The surface this binder covers is a strand near the end of the target's chain, where arginines alternate with greasy residues, together with a helix and loops beside it. The target is 5-formyltetrahydrofolate cyclo-ligase from an Actinomycetota bacterium, an enzyme of folate metabolism. The structures and the binding outcomes here were all computed by models, and none of them is an experimental finding.

Target sequence: MGQSEEKSALRTRYRHERNERYMEHSFQFLATSPEISQAKIIASYMSYGDEPDTSSLNTALIKAGKILLLPRINGDQLDWVKWDGSKSSLVAKKKILEPAGDVFNDLATIDVVIVPALRIDRSGYRLGQGGGYYDRALPKLRAWSIGLIHPDEISSEDLPRQEWDQPLNAAATPDLVLRFRR

Starting binder, a 71-residue minibinder: MARLEFEVDPDVDEEEKEKALEVAEKIAEKLKDFDNEVEVSKNLGDDVLLLIFDRESNTLKAKLVPRSQSQ

Predicted complex (target, then binder):
Amino acid sequence: MGQSEEKSALRTRYRHERNERYMEHSFQFLATSPEISQAKIIASYMSYGDEPDTSSLNTALIKAGKILLLPRINGDQLDWVKWDGSKSSLVAKKKILEPAGDVFNDLATIDVVIVPALRIDRSGYRLGQGGGYYDRALPKLRAWSIGLIHPDEISSEDLPRQEWDQPLNAAATPDLVLRFRR
Amino acid sequence: MARLEFEVDPDVDEEEKEKALEVAEKIAEKLKDFDNEVEVSKNLGDDVLLLIFDRESNTLKAKLVPRSQSQ
Repeated sequence: MGQSEEKSALRTRYRHERNERYMEHSFQFLATSPEISQAKIIASYMSYGDEPDTSSLNTALIKAGKILLLPRINGDQLDWVKWDGSKSSLVAKKKILEPAGDVFNDLATIDVVIVPALRIDRSGYRLGQGGGYYDRALPKLRAWSIGLIHPDEISSEDLPRQEWDQPLNAAATPDLVLRFRR
Repeated sequence: MARLEFEVDPDVDEEEKEKALEVAEKIAEKLKDFDNEVEVSKNLGDDVLLLIFDRESNTLKAKLVPRSQSQ
């Protein structure tokens, strides 16, 4: 089985397992984690469906005075756009909420990036939904990276990866933070 | 086979030790097969539970400290 077929099979399995176990959890505790507390500019995401829920975390980061960026799809790429916390500055696109406004271009100034995942393995490699958006976006950033997953979604098996894929710096479940040291 | 060592900072209330040990044992069980260095932190009320794998002693070291010291 090739890597593309293996990834597709794993995503199907992991989506099913998540659907069976899904419970809403807050990630608000991350706002006080050292890396995030020290950050000025944070790229987060607007969760939908059964993704790890960022709503309370994003609210806390804005209240703490952080510059919060959210992704907006542009072709096969992600743009990053500042969000002020106002629902009126979000535009619905097929049930996905995206920020209106100018593209944030100073990518090297982003301190932290918070990304969704279906699974993260013991080495910090992420399996996402399959669109490739974060796989293309993350190499452009110097940010400290943390992936969000539900309880028990650290994979005990190595996830398939390409030689150019970069692992995350950390993973968080609602209960804890794992930091992958090199 | 890694061993779990559990240490509690003197500034942590004694009543928190037993509960934190139970949490540390559950986390250590999930991590015992990791062969990469991983640091784990978990907030427990006013305290933070930290687990670190010490390669020299082949030991998962858990320490319970006040949250103010973990920042």

On the target, the strand runs through L176, V177, L178, R179 and F180, with D175 just before it and R181 just after. The binder laid its own strand alongside. There, the backbones of binder residues E37, E39 and S41 paired with those of R181, R179 and V177. Between them, V40 packed against L176, and K42 formed a salt bridge with D175. E39 also formed one with R181. Nearby, the binder's F34 sat against R122 and L178, and its helix added I27 on L176 and K30 paired with D152. This was the first reference.

## Design 1: S41->N

Here's what S41->N did to this binder: it lowered predicted affinity, by a large margin, so the reference stayed. S41 sat mid-strand, its backbone paired with V177 and a hydrogen bond reaching R179. With N41 the model found no placement it trusted, so the new contacts are unknown. Asparagine is polar too, and the contacts don't explain the fall.

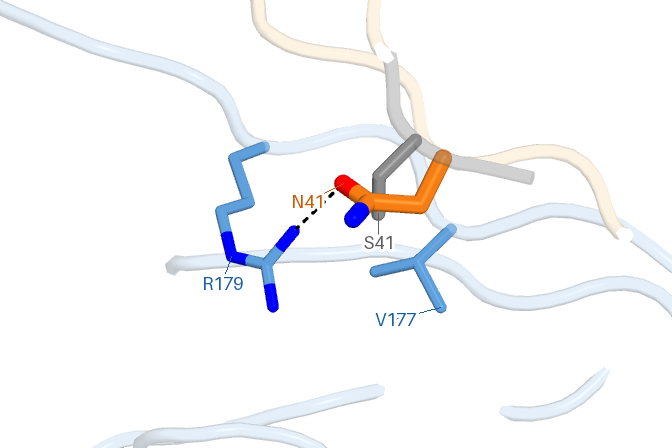
Close-up of S41->N near target residues V177 and R179, with the old side chain gray, the new one orange and the target blue. Each close-up shows one of several predicted models, with close polar atoms joined by dashes; the description keeps to bonds found in a majority of the models.

## Design 2: N36->D with S41->K

With N36->D and S41->K introduced together, the predicted verdict for binding was a large impairment, and the reference stayed. N36, in the loop before the strand, had only grazed S123, while S41 held V177 and R179. No reliable pose came back. One likely factor is that lysine brought positive charge towards R179, which is also positive, but the pair was never separated.

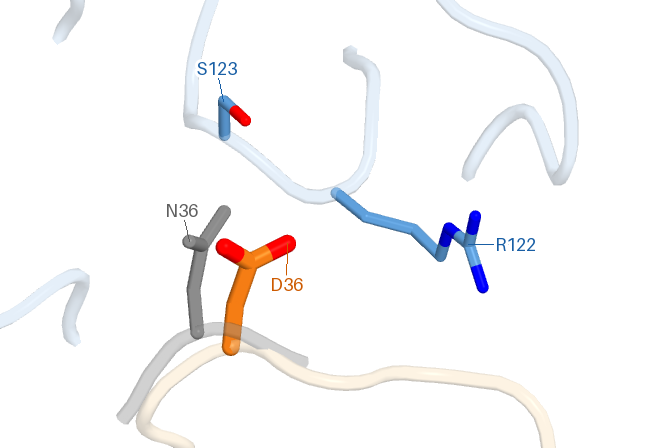
N36->D laid onto the earlier design's pose, near target residues R122 and S123.

## Design 3: F34->Y with V38->Q

For the variant carrying F34->Y and V38->Q, predicted binding affinity declined steeply, and the reference was kept. F34 had packed on R122 and L178, and V38 had lightly touched L178, R179 and F180. The model lost confidence in the placement. Both newcomers were more polar than the residues they replaced, which may have suited the greasy L178 poorly.

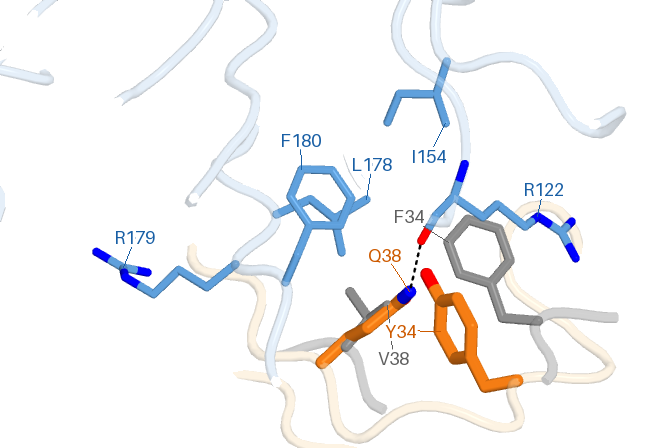
Close-up of F34->Y and V38->Q, near target residues including R122, L178 and F180.

## Design 4: V40->L with K42->T

The predicted grip of the variant with V40->L and K42->T loosened severely, so the reference was unchanged. V40 had packed on L176, and K42 had held D175 through a salt bridge and a hydrogen bond to its backbone. The new pose was too uncertain to read. Threonine has no charge to offer D175, which probably hurt, though leucine's share is unknown.

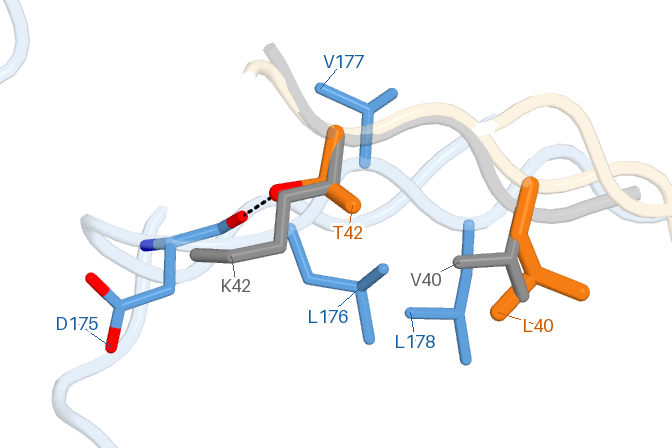
Close-up of V40->L and K42->T, near target residues D175, L176, V177 and L178.

## Design 5: E29->K with D35->P

Here's what E29->K and D35->P did together: they raised predicted affinity by a large margin, and this design became the new reference. Residue 29, on the helix, had no steady contact with the target before or after. D35, in the loop, had none either, but P35 packed on R122, and V40 now reached L178 as well. Proline's compact, nonpolar ring plausibly suited that spot, though the two substitutions weren't tested apart.

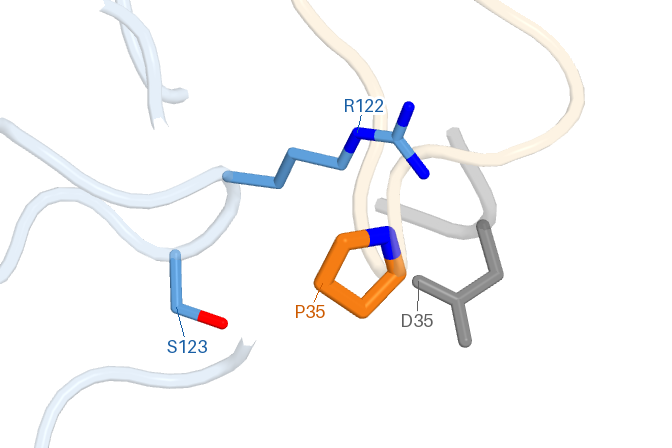
Close-up of D35->P, near target residues R122 and S123.

## Design 6: P35->N with Q71->L

With P35->N and Q71->L introduced, the predicted verdict was impairment, and the reference stayed. N35 only grazed R122, where P35 had packed. At the tail, Q71 had brushed T32 and P34, and L71 brushed T32 alone. K30 regained its salt bridge with D152 and N36 hydrogen-bonded to S123, yet neither made up the difference. Losing proline's nonpolar contact with R122 is a plausible cause.

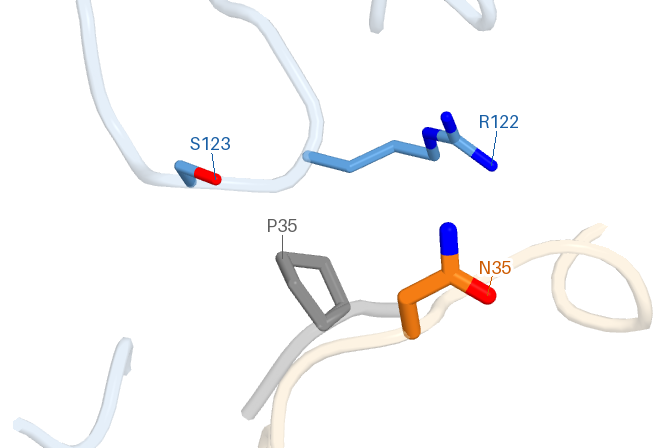
Close-up of P35->N, near target residues R122 and S123.

## Design 7: S41->E with K42->P

For the variant with S41->E and K42->P, predicted affinity declined sharply, and the reference held its place. S41 had paired with V177 and bonded to R179, while K42 had formed a salt bridge with D175 and packed on L176. No dependable pose emerged. Proline, like threonine earlier, carries no charge to answer D175, which may account for part of the loss.

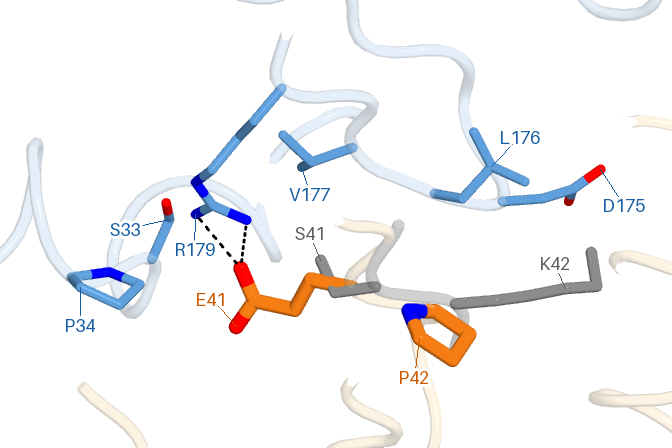
Close-up of S41->E and K42->P, near target residues including D175, L176, V177 and R179.

## Design 8: V40->Y with N43->D

The predicted grip of the variant with V40->Y and N43->D loosened greatly, leaving the reference as it was. V40 had packed on L176 and L178, and N43's backbone had paired with that of D175. The model couldn't place the new version with confidence. Aspartate at 43 set negative charge near the negative D175, a likely handicap, but tyrosine's effect can't be separated from it.

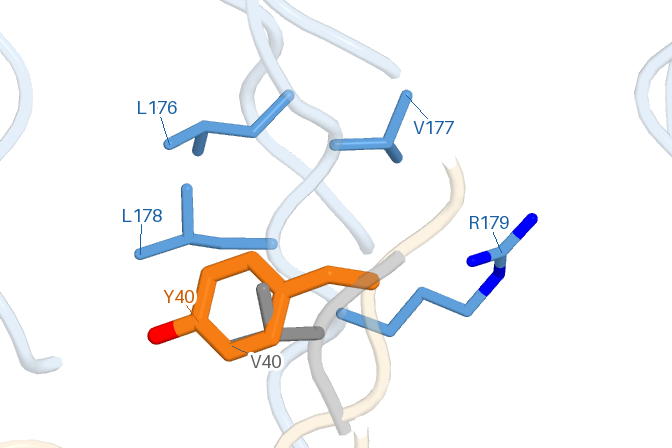
Close-up of V40->Y, near target residues L176, V177, L178 and R179.

## Design 9: S41->Q with S57->A

Here's what S41->Q and S57->A did to this binder: they raised predicted affinity, and the design became the reference. Q41 kept the backbone pairing with V177 and the hydrogen bond to R179, and also packed on V177. Elsewhere, D33 gained a salt bridge with R122, and N43 packed on D175. Residue 57 made no steady contact either way. Glutamine's extra length probably helped it cover V177 while staying polar, though the pair was tested only together.

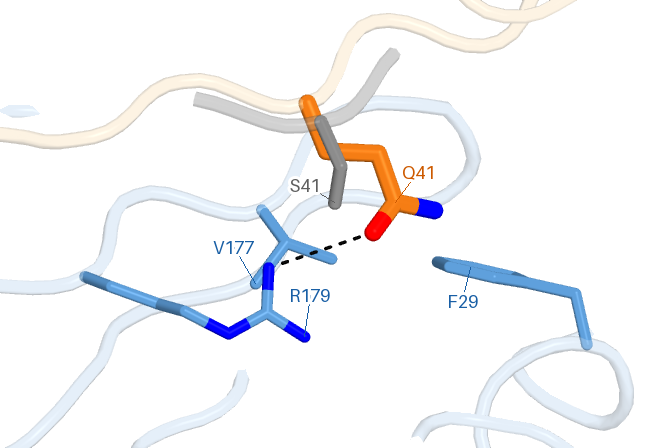
Close-up of S41->Q, near target residues F29, V177 and R179.

## Design 10: V38->P

With V38->P introduced, the predicted verdict was impairment, and the reference stayed. V38 had packed on L178, whereas P38 only skimmed L178, R179 and F180. Next door, E37's two-way backbone pairing with R181 shrank to a single hydrogen bond from E37's backbone, and Q41 lost its bond to R179. Proline's rigid ring probably fitted the strand badly.

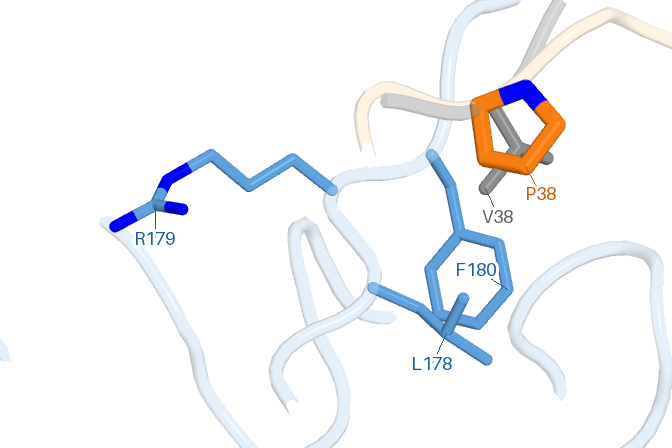
Close-up of V38->P, near target residues L178, R179 and F180.

## Design 11: E39->D

For the E39->D variant, predicted affinity improved, and it became the new reference. D39 kept the backbone pairing with R179 and the salt bridge with R181, but no longer packed on R181. E37 packed there instead, V38 packed on F180, and F53's backbone hydrogen-bonded to R181. Q41's bond to R179 was lost. Perhaps the shorter acid kept the useful charge while leaving its neighbors more room.

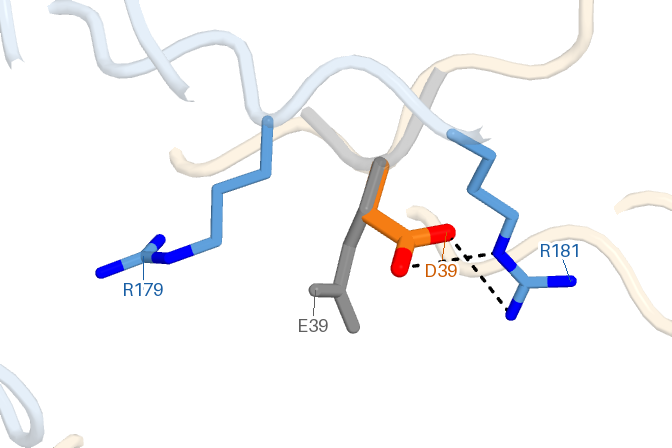
Close-up of E39->D, near target residues R179 and R181.

## Design 12: S70->L

The predicted grip of the S70->L variant neither tightened nor loosened appreciably, and the reference was retained. S70, in the binder's tail, had no steady contact with the target, and L70 merely brushed T32. So slight a touch probably had little to add.

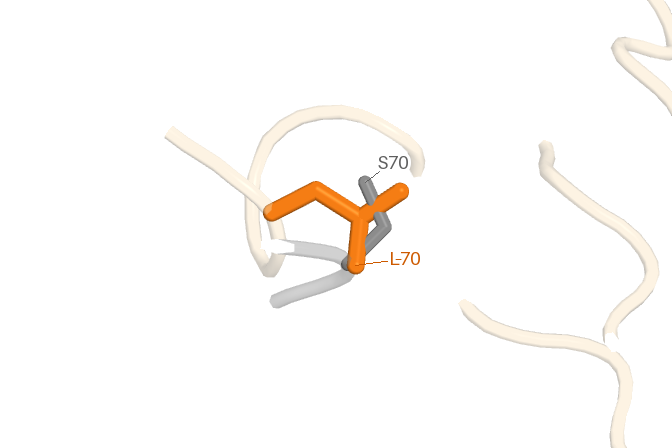
Close-up of S70->L, with no target residue near enough to be drawn.

## Design 13: E37->D

Here's what E37->D did: it left predicted affinity about the same, and the reference stayed. D37 kept both the backbone pairing with R181 and the packing against it. The two acids share a charge and differ only in length, which fits the small effect.

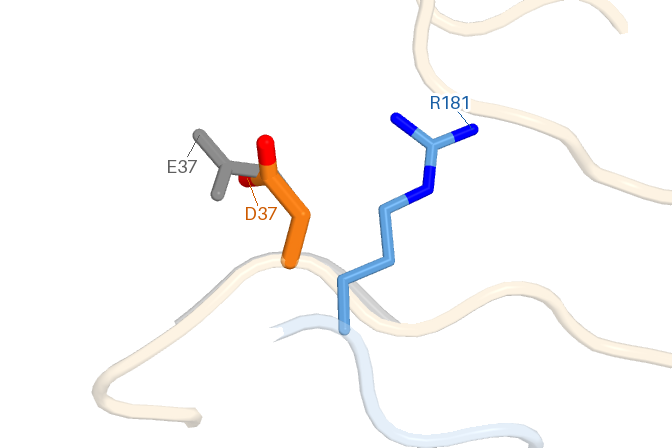
Close-up of E37->D, near target residue R181.

## Design 14: N36->G

With N36->G introduced, the predicted verdict was essentially no change, and the reference remained. N36 had only grazed R181 and R182; G36 had no steady contact, while D39 now packed on R181. The asparagine side chain was probably contributing little.

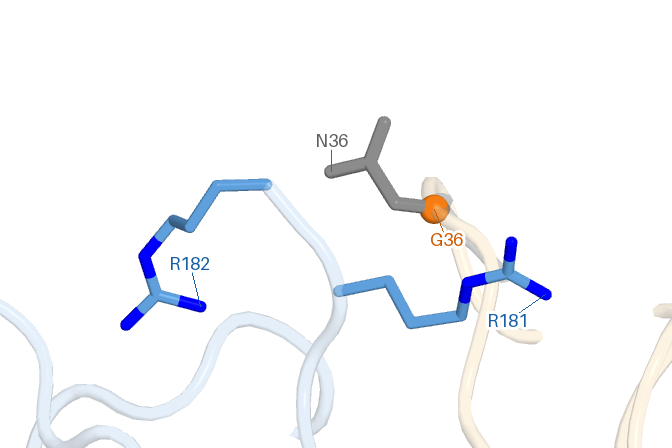
Close-up of N36->G, near target residues R181 and R182.

## Design 15: P35->Q with V40->W

For the variant with P35->Q and V40->W, predicted affinity declined heavily, and the reference was kept. P35 had packed on R122 and S123, and V40 on L178. No trustworthy pose was found. Tryptophan is far larger than valine and may not have fitted between the strands' neighbors, but glutamine's part is unresolved.

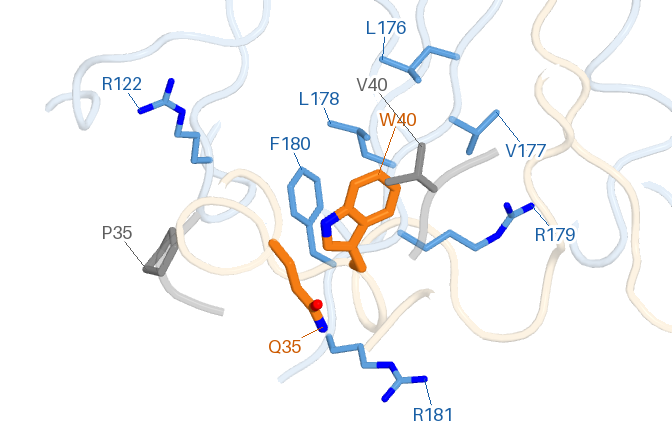
P35->Q and V40->W laid onto the earlier design's pose, near target residues including R122, L176 and L178.

## Design 16: Q41->I

The predicted grip of the Q41->I variant loosened drastically, and the reference stood. I41 kept the backbone pairing with V177, but its side chain packed on R179 instead of V177, and D39 also packed on R179. Isoleucine gave up glutamine's polarity, yet these modest shifts don't account for so large a drop.

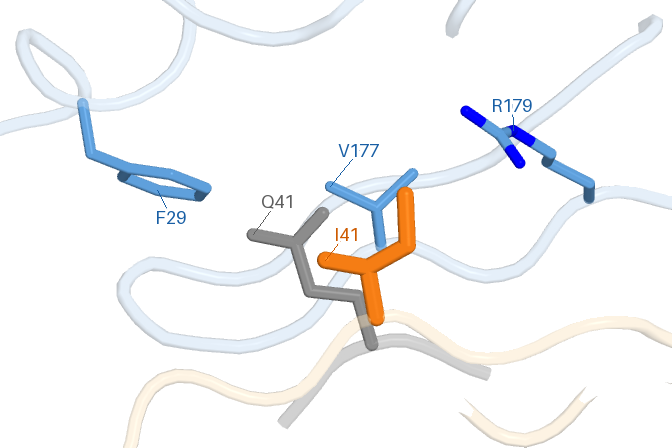
Close-up of Q41->I, near target residues F29, V177 and R179.

## The final design

The best design was therefore the one reached with E39->D, which also carried E29->K, D35->P, S41->Q and S57->A. It was predicted to bind far better than the starting binder.

Final binder sequence: MARLEFEVDPDVDEEEKEKALEVAEKIAKKLKDFPNEVDVQKNLGDDVLLLIFDREANTLKAKLVPRSQSQ

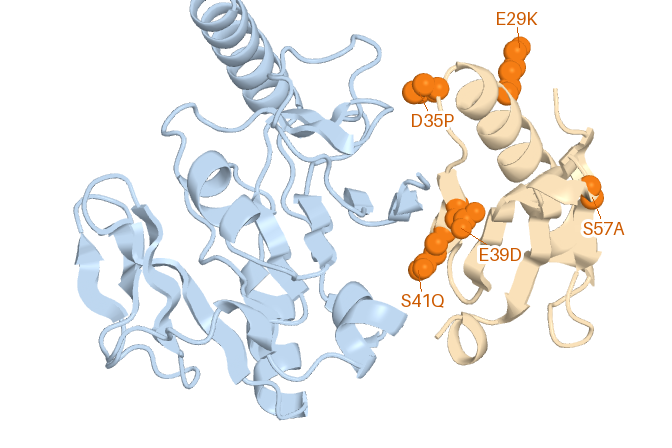
The whole final complex, target pale blue and binder pale orange, with side chains that differ from the start shown as orange spheres.

## What this target wants from a binder

The predictions favored a binder strand, residues 37 to 43, paired along the target's strand from R181 back to D175. Position 39 wanted a short acid for R181, and 37 accepted either acid. Position 42 was best left as lysine facing D175; both uncharged replacements fell badly, though each had a partner.

Position 41 favored glutamine. Isoleucine failed there on its own, as did asparagine in the original setting, so polarity alone wasn't enough. At 40, valine against L178 outlasted leucine, tyrosine and tryptophan, which hints at a limit on size, but each came with another substitution. Valine also served best at 38, where proline alone did harm.

In the loop, F34 and P35 covered R122, and the polar replacements tried there fared worse, always in company. Position 36 and the tail at 70 mattered little when changed alone. The predictions therefore favor keeping the strand's pairing and matched charges intact, and avoiding bulk at 40, proline at 38 and a greasy side chain at 41.